User: A phenylalanine sits in a loop of Streptomyces gluconokinase, at the site this three-helix minibinder covers. How do changes to the binder affect the fit?

Target: MSTPHVVVVMGVSGTGKSTVGRLLADRLGVPYAEADEFHPPANIAKMSAGSPLDDSDREPWLDAIGAWAASRTGLGGVVSCSALKRVYRDRLRAAAPGLFFVHLAGDRELIAGRLAQREDHFMPGALLDSQFTTLEPLRCDEHGTTVPVMAEPAEITERAAAALAGAGEPPVHPRPHPQPEADLAGTENSTERSRGSN

Starting binder: SDREEMAAYYSDMMEGQQAYDDLQEVQNSDASEERKRELKRDFRAYMQWQIERYEKIARDNPKAQAPLRFFRRIYEQVQ

The two are predicted to dock like this:
């Protein structure tokens, strides 16, 4: 019996994090959560009053997501969270060391085109560009994979599920074999090295 | 569900928060004046779009008042 992963689906706006996250959770038979469900009441109150959050406000939010992920250890789960900076991913990982990150990656023009076609969304070009500037791709020492978003959500979901099956057990201790960035991913990501399947 | 609806509102506010953070970072950097102007223009357009959107939603949904206040307040802070 394989140990199910707790998965973070990450990426910039327009990559389909929630759509793929829900499909992946259904595919794996595990619960799905949106990261923005976990804001502490103080953050909710601050935003509701019109005040921006600062870095110290993000920490309890990331800790709440991490606590949920830790509660799913051995049971599995999927959460969608942009998680654009390494420091955010490190904080989640501190709470739930076995997290597997799925980075939904696409080039700027592909993402801009998809956002422009959505009737219920508006993302002007310079704002989208700033997300790509903020994005710190998965590093080779991070447990996860990068999946290109050229395909339909169902195919993206199957690629993510296959990567999880190939990853095996969540790491108990770090391994020293980083992989080169995959050409299609455009990020520094550890390619799967066998650790057993789910 | 009410939880999924509220998560969508918070997701929209967090997208706006990210846009605000990016604008502040670029405004305080040595980026070109053209880059600063373009980002500010797009930021204000995005906030106006969200304000108009949430004005419609909030007519029938009191919970949408919070994102509406958020977008209005941030929009007012960025001239």
């Amino acid at each position: 019996m394989s140990t199910p992963h707790v998965v973070v689906v990450m990426g910039v706006s327009g990559t389909g994090k929630s759509t793929v996250g829900r499909l992946l959770a259904d595919r794996l038979g595990v619960p799905y959560a949106e990261a923005d469900e976990f804001h502490p009441p103080a953050n909710i109150a601050k935003m509701s009053a019109g005040s921006p959050l600062d870095d110290s406000d993000r920490e309890p939010w990331l800790d709440a997501i991490g606590a949920w992920a830790a509660s799913r250890t051995g049971l599995g789960g999927v959460v969608s969270c942009s998680a654009l900076k390494r420091v955010y991913r490190d904080r989640l990982r501190a709470a739930a060391p076995g997290l597997f990150f799925v980075h939904l990656a696409g080039d700027r023009e592909l993402i801009a085109g998809r956002l422009a076609q959505r009737e219920d969304h508006f993302m002007p070009g310079a704002l989208l560009d700033s997300q790509f500037t903020t994005l710190e791709p998965l590093r080779c020492d991070e447990h996860g994979t990068t999946v290109p978003v050229m395909a339909e959500p169902a195919e993206i979901t199957e690629r993510a599920a296959a990567a999880l099956a190939g990853a095996g057990e969540p790491p108990v201790h770090p391994r020293p074999h980083p992989q080169p960035e995959a050409d299609l991913a455009g990020t520094e990501n550890s390619t799967e090295r066998s650790r057993g399947s789910n | 569900s009410d939880r999924e609806e509220m998560a969508a509102y918070y997701s929209d506010m967090m997208e706006g928060q990210q846009a605000y953070d990016d604008l502040q970072e670029v405004q305080n950097s040595d980026a070109s004046e053209e880059r600063k102007r373009e980002l500010k223009r797009d930021f204000r357009a995005y906030m106006q779009w969200q304000i108009e959107r949430y004005e419609k939603i909030a007519r029938d949904n009191p919970k949408a008042q919070a994102p509406l206040r958020f977008f209005r307040r941030i929009y007012e802070q960025v001239q």

Advisor: That residue is target F122, just before the helix carrying A126 and L127. All structures and binding effects here are computed from modelled interfaces, not measured. Each variant is compared with the baseline, the best design so far.

User: How does D to E at position 42 compare?

Advisor: It is predicted to bind more weakly. On binder helix 2, either acid touches target P124 and A126 and hydrogen-bonds to the backbone of G125 and A126. The contacts don't explain the loss, though the longer chain may fit less comfortably.

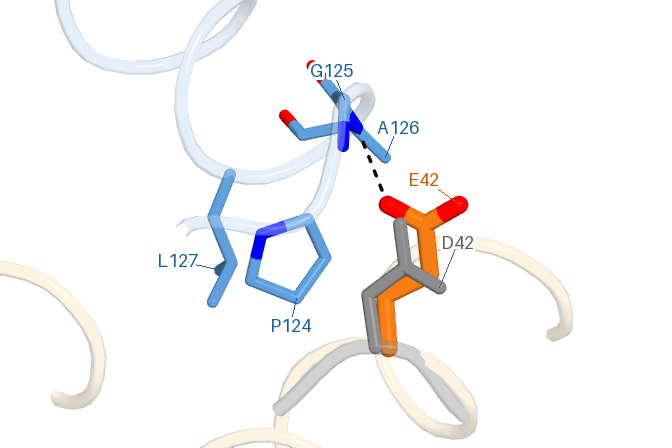
D to E at 42 beside target P124 to L127, with the old side chain gray, the new orange and the target blue. These views use one predicted model apiece and draw its polar contacts as dashes; a bond that most other predictions lack is treated as absent in the text.

User: Up, down or flat for D to F at 42, F to L at 43 and F to V at 70?

Advisor: Far down, as predicted, with no reliable placement of the binder. Previously D42 met the target backbone, F43 grazed target L127, and F70 lay against target M47 and G50. No single change can be blamed.

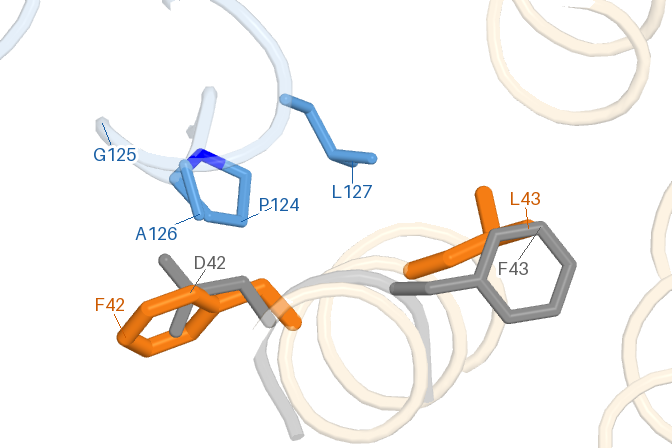
D to F at 42 and F to L at 43, near target P124 to L127.

User: Does D to I at 42 weaken binding?

Advisor: Not weaker, just about equivalent in the prediction. Isoleucine keeps target P124 but loses the backbone hydrogen bonds, while binder D22 gains bonds around target S130 and Q131. An acid at 42 seems dispensable.

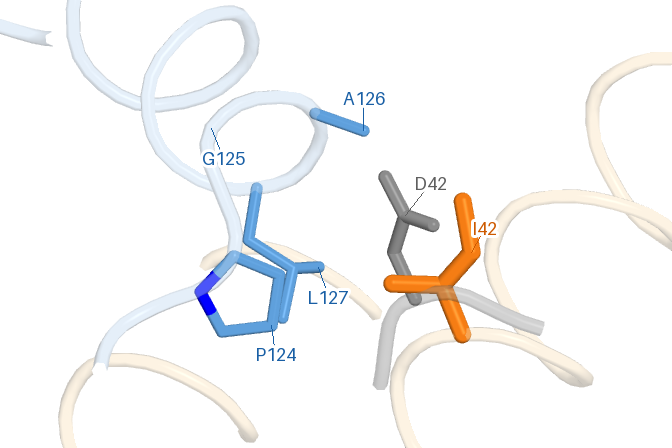
D to I at 42, near target P124 to L127.

User: Describe R to H at 35, L to E at 39 and R to Y at 73.

Advisor: Predicted binding is far weaker, and the placement is uncertain. R35 had no steady partner, R73 touched target G50, and L39 covered target A126 and L127. A charge against that nonpolar pair could be costly, but it isn't tested alone.

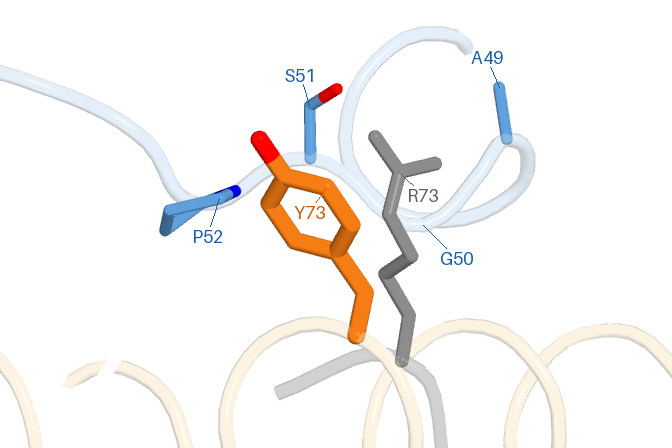
R to Y at 73, near target A49 to P52.

User: Which way for R to W at 35, L to F at 39 and Q to R at 77?

Advisor: Up, by prediction, and this becomes the baseline. W35 reaches target A126, while F39 keeps A126 and L127 and adds S130. On binder helix 3, R77 rests on target P52, which glutamine only brushed. Broader surface coverage plausibly helps, with the credit shared.

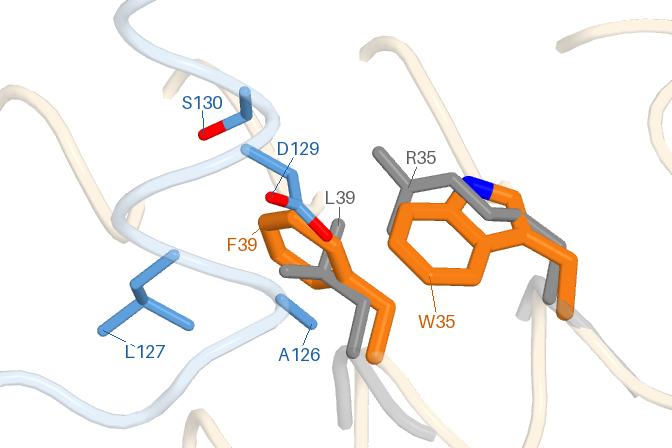
L to F at 39 and R to W at 35, near target A126, L127 and S130.

User: Is D to S at 21 a weaker binder?

Advisor: Not weaker; predicted stronger, in fact, so it is carried forward. This helix 1 position gives up its salt bridge to target R58, and serine has no steady partner. Binder Q18 now hydrogen-bonds to R58, and binder R73 to the target A49 backbone. The benefit may be indirect.

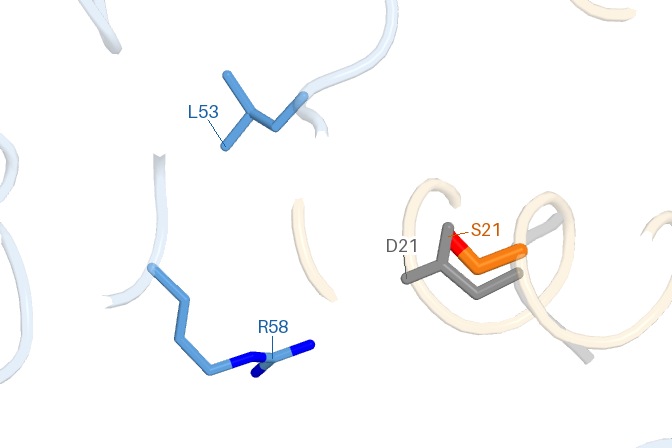
D to S at 21, near target L53 and R58.

User: How does Y to N at 46 fare?

Advisor: It is expected to bind far more weakly. Tyrosine on helix 2 lay against target F122, P124 and L127. Asparagine still touches the latter pair but meets F122 through a backbone hydrogen bond, probably a poor substitute for a ring in such nonpolar surroundings.

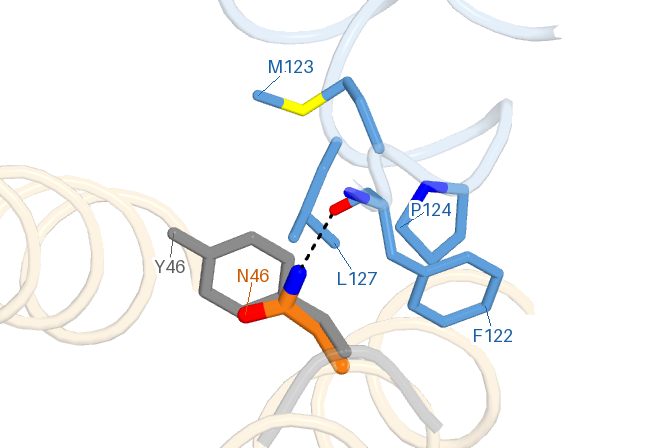
Y to N at 46, near target F122, P124 and L127.

User: Up, down or flat for A to G at 19, A to S at 66 and F to I at 70?

Advisor: Down, in the model, and the binder shifts. Position 19 loses target L127, 66 loses target S48, and 70 keeps target M47 but loses G50. Thinner packing may be responsible, and glycine can also loosen a helix.

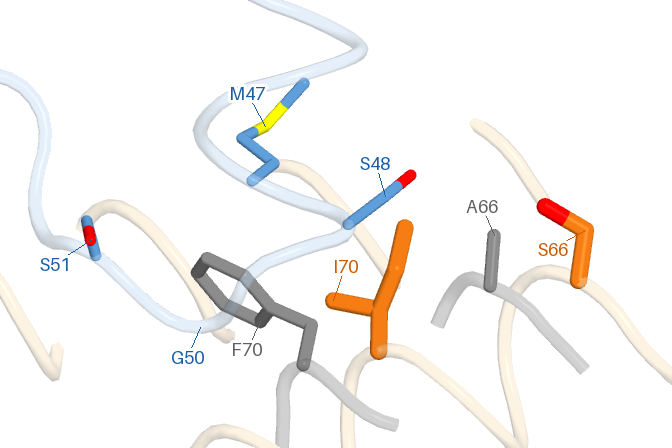
F to I at 70 and A to S at 66, near target M47, S48 and G50.

User: Do W to R at 35, F to L at 39 and R to Q at 77 weaken it?

Advisor: Yes, a weaker binder is predicted. Restoring the starting residues removes the contacts of 35 with target A126, 39 with target S130 and 77 with target P52. That supports the trio's value without separating its members.

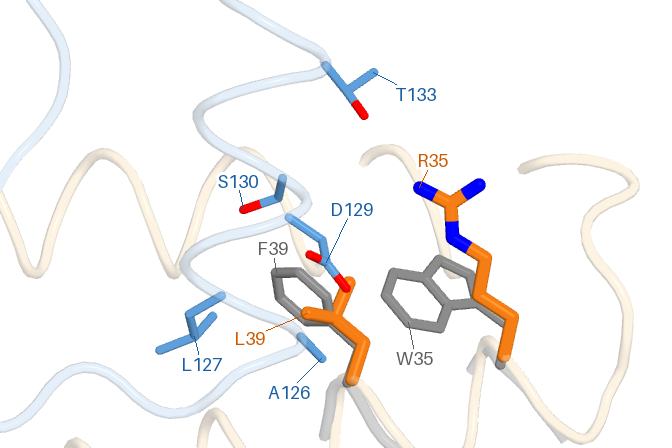
F to L at 39 and W to R at 35, near target A126, L127 and S130.

User: Describe S to K at 11, D to F at 42 and A to S at 66.

Advisor: Computed binding is far weaker, with no trustworthy arrangement to inspect. In the baseline, S11 hydrogen-bonds to target D36, D42 to the target A126 backbone, and A66 touches target S48. Any of these changes could contribute.

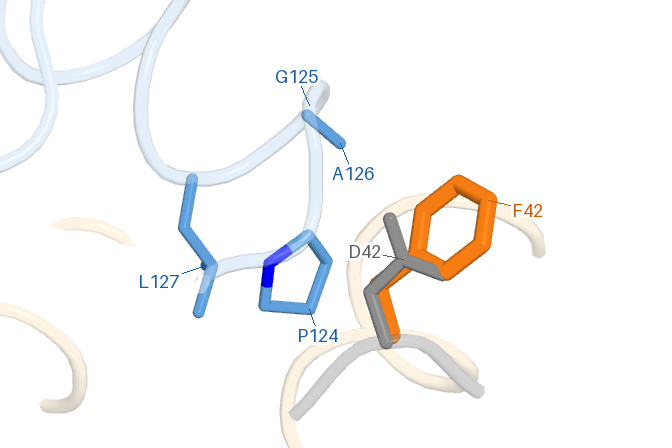
D to F at 42, near target P124 to L127.

User: Which way does A to Y at 19 move binding?

Advisor: Down, by prediction. Alanine touched target L127; tyrosine adds M123 and a hydrogen bond to Q131. However, binder E15 loses its hydrogen bond to target H121 and its contact with M123, suggesting that the ring displaces a useful neighbour.

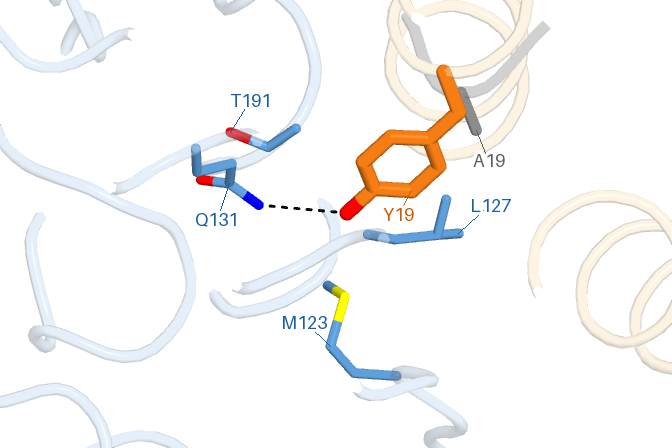
A to Y at 19, near target M123, L127 and Q131.

User: Do Y to K at 10, E to Y at 15 and D to F at 42 make a weaker binder?

Advisor: Yes, far weaker in the prediction, with no dependable docking. Besides altering 42, this replaces Y10, which lay against target H39 and I44, and E15, which hydrogen-bonded to target S13 and H121. Their effects can't be separated.

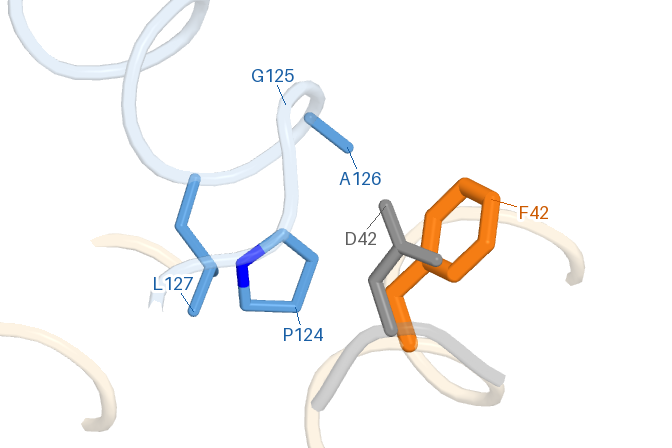
D to F at 42, beside target P124, G125, A126 and L127.

User: How does E to I at 25 compare?

Advisor: It is predicted to bind about as the baseline does, and isn't kept. Neither side chain at this helix 1 position holds a steady target contact, which may explain the indifference.

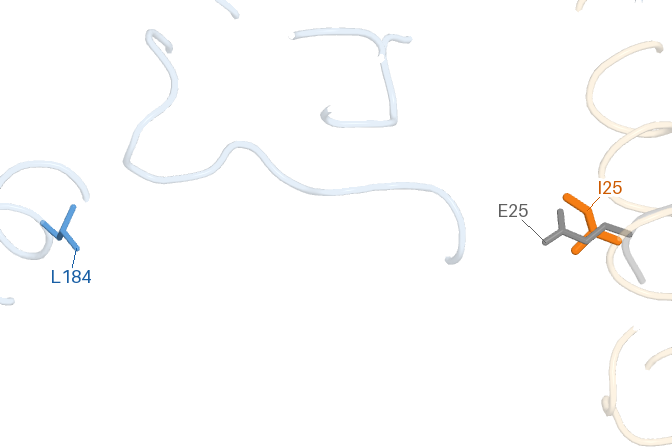
E to I at 25, with target L184.

User: Up, down or flat for S to E at 11, A to F at 19 and D to E at 22?

Advisor: Down, as modelled. E11 trades a hydrogen bond to target D36 for likely repulsion from E34 and D36. F19 reaches target M123 as binder E15 loses it, echoing the tyrosine variant. E22 keeps the bond to target S130 and adds T134. Charge and crowding are both plausible causes.

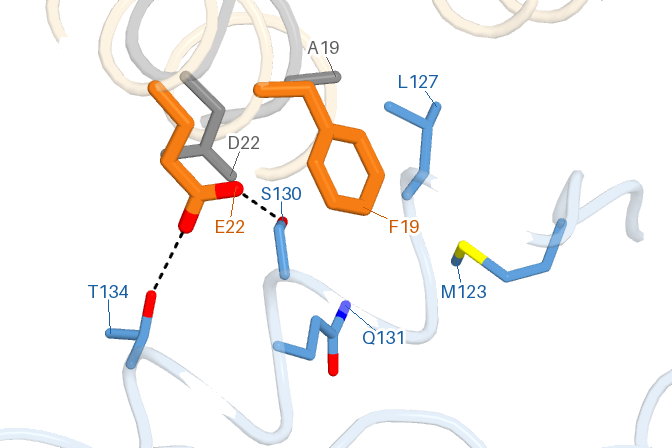
A to F at 19 and D to E at 22, near target M123, L127, S130 and T134.

User: Do E to R at 4, Q to M at 18 and W to F at 49 weaken binding?

Advisor: Not weaker, roughly equivalent by prediction, so the baseline stays. Position 4 has no steady partner either way, and M18 drops the bond to target R58. F49 loses target D120 but keeps H121 and F122, so a smaller ring may suffice.

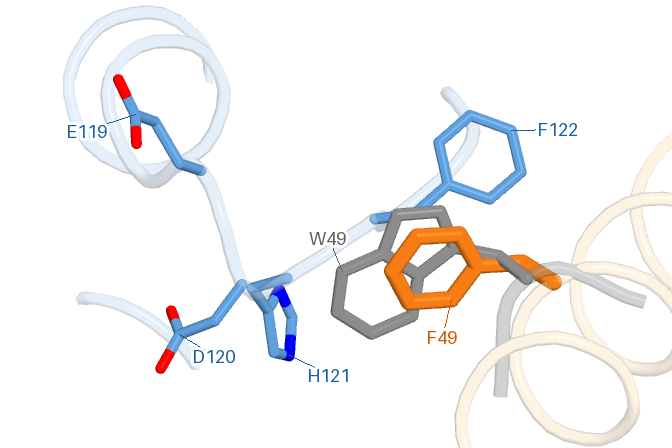
W to F at 49, near target D120, H121 and F122.

User: Describe W to A at 35, D to F at 42 and R to I at 73.

Advisor: Predicted binding is far weaker, without a credible placement. W35 and D42 had flanked target A126, and R73 bonded to the target A49 backbone. Every variant so far with F42 fares this way, suggesting its ring is too bulky, though it never appears alone.

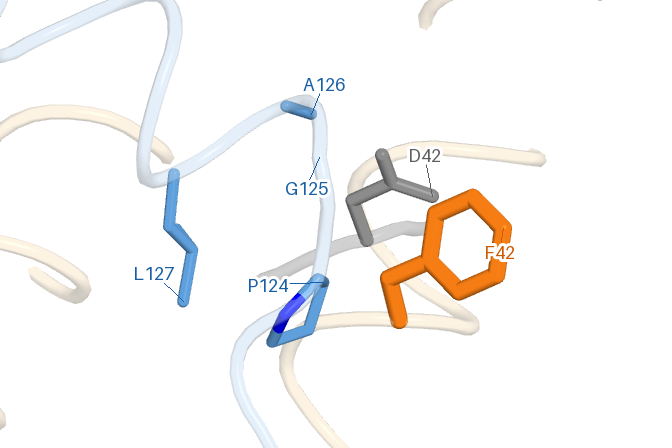
D to F at 42, with target P124 to L127.

User: Which way for R to Y at 77?

Advisor: Down, in the prediction. Arginine lay along target P52, whereas tyrosine only skims it, and binder R3 loses its salt bridge to target E37. A flexible chain may reach this proline better than a rigid ring.

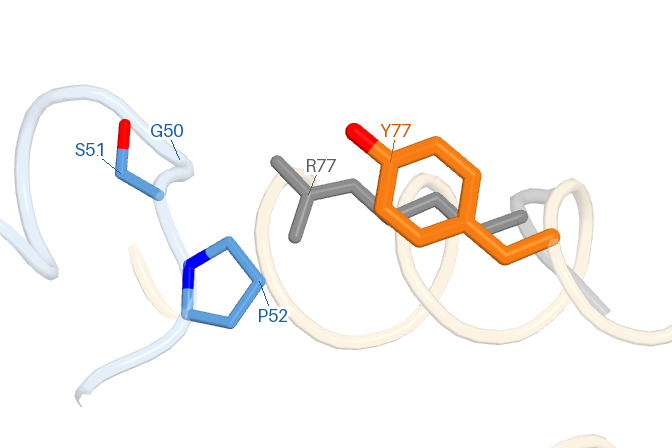
R to Y at 77, near target G50, S51 and P52.

User: Does Q to S at 17 weaken it?

Advisor: No, it is predicted to be stronger and is kept. Like glutamine, serine touches target P52 and L53 and hydrogen-bonds to the L53 backbone. Nearby, binder M14 moves from target M47 and L53 to W61, and binder Y10 picks up M47. The shorter chain may let helix 1 settle better.

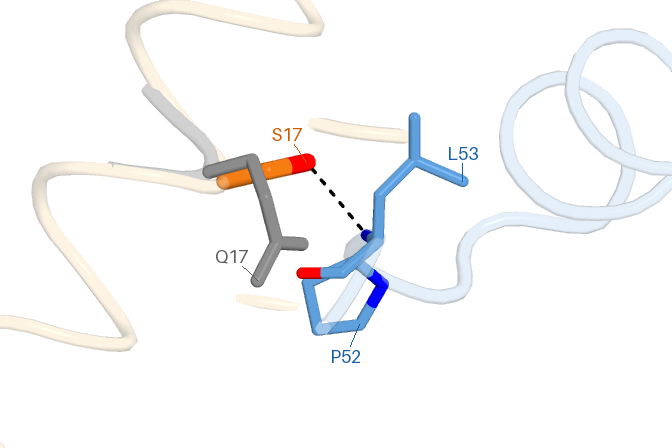
Q to S at 17, near target P52 and L53.

User: Which design is best overall, and what does this target want?

Advisor: The best carries S17, S21, W35, F39 and R77, and is predicted to bind far better than the start, with a confidently modelled interface.

Final binder: SDREEMAAYYSDMMEGSQAYSDLQEVQNSDASEEWKREFKRDFRAYMQWQIERYEKIARDNPKAQAPLRFFRRIYERVQ

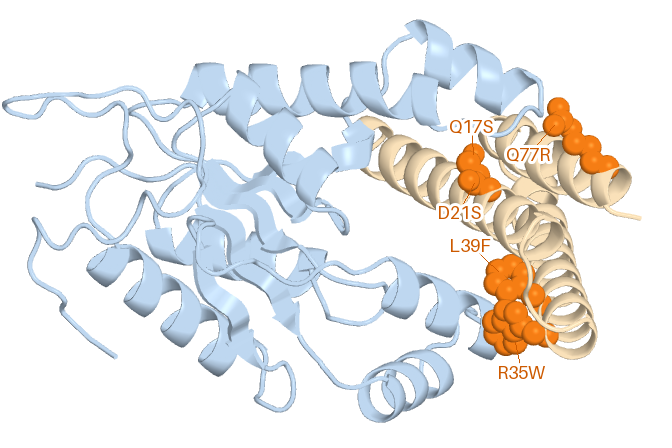
The final complex, target pale blue and binder pale orange, with side chains that differ from the start as orange spheres.

The predictions favor aromatic cover from target F122 to L127: binder Y46 most clearly, a ring at 49, and W35 and F39, which are supported as a group with R77. Around target M47 to L53, they favor serine at 17 and arginine over tyrosine at 77, with F70 retained alongside. On helix 1, they prefer serine to aspartate at 21 and alanine to tyrosine at 19, and retain E15 bonded to target S13 and H121. Position 42 accepts aspartate or isoleucine.

They disfavor asparagine at 46 and glutamate at 42. On evidence from combined changes only, also avoid phenylalanine at 42 or 19, and acids at 11 or 39.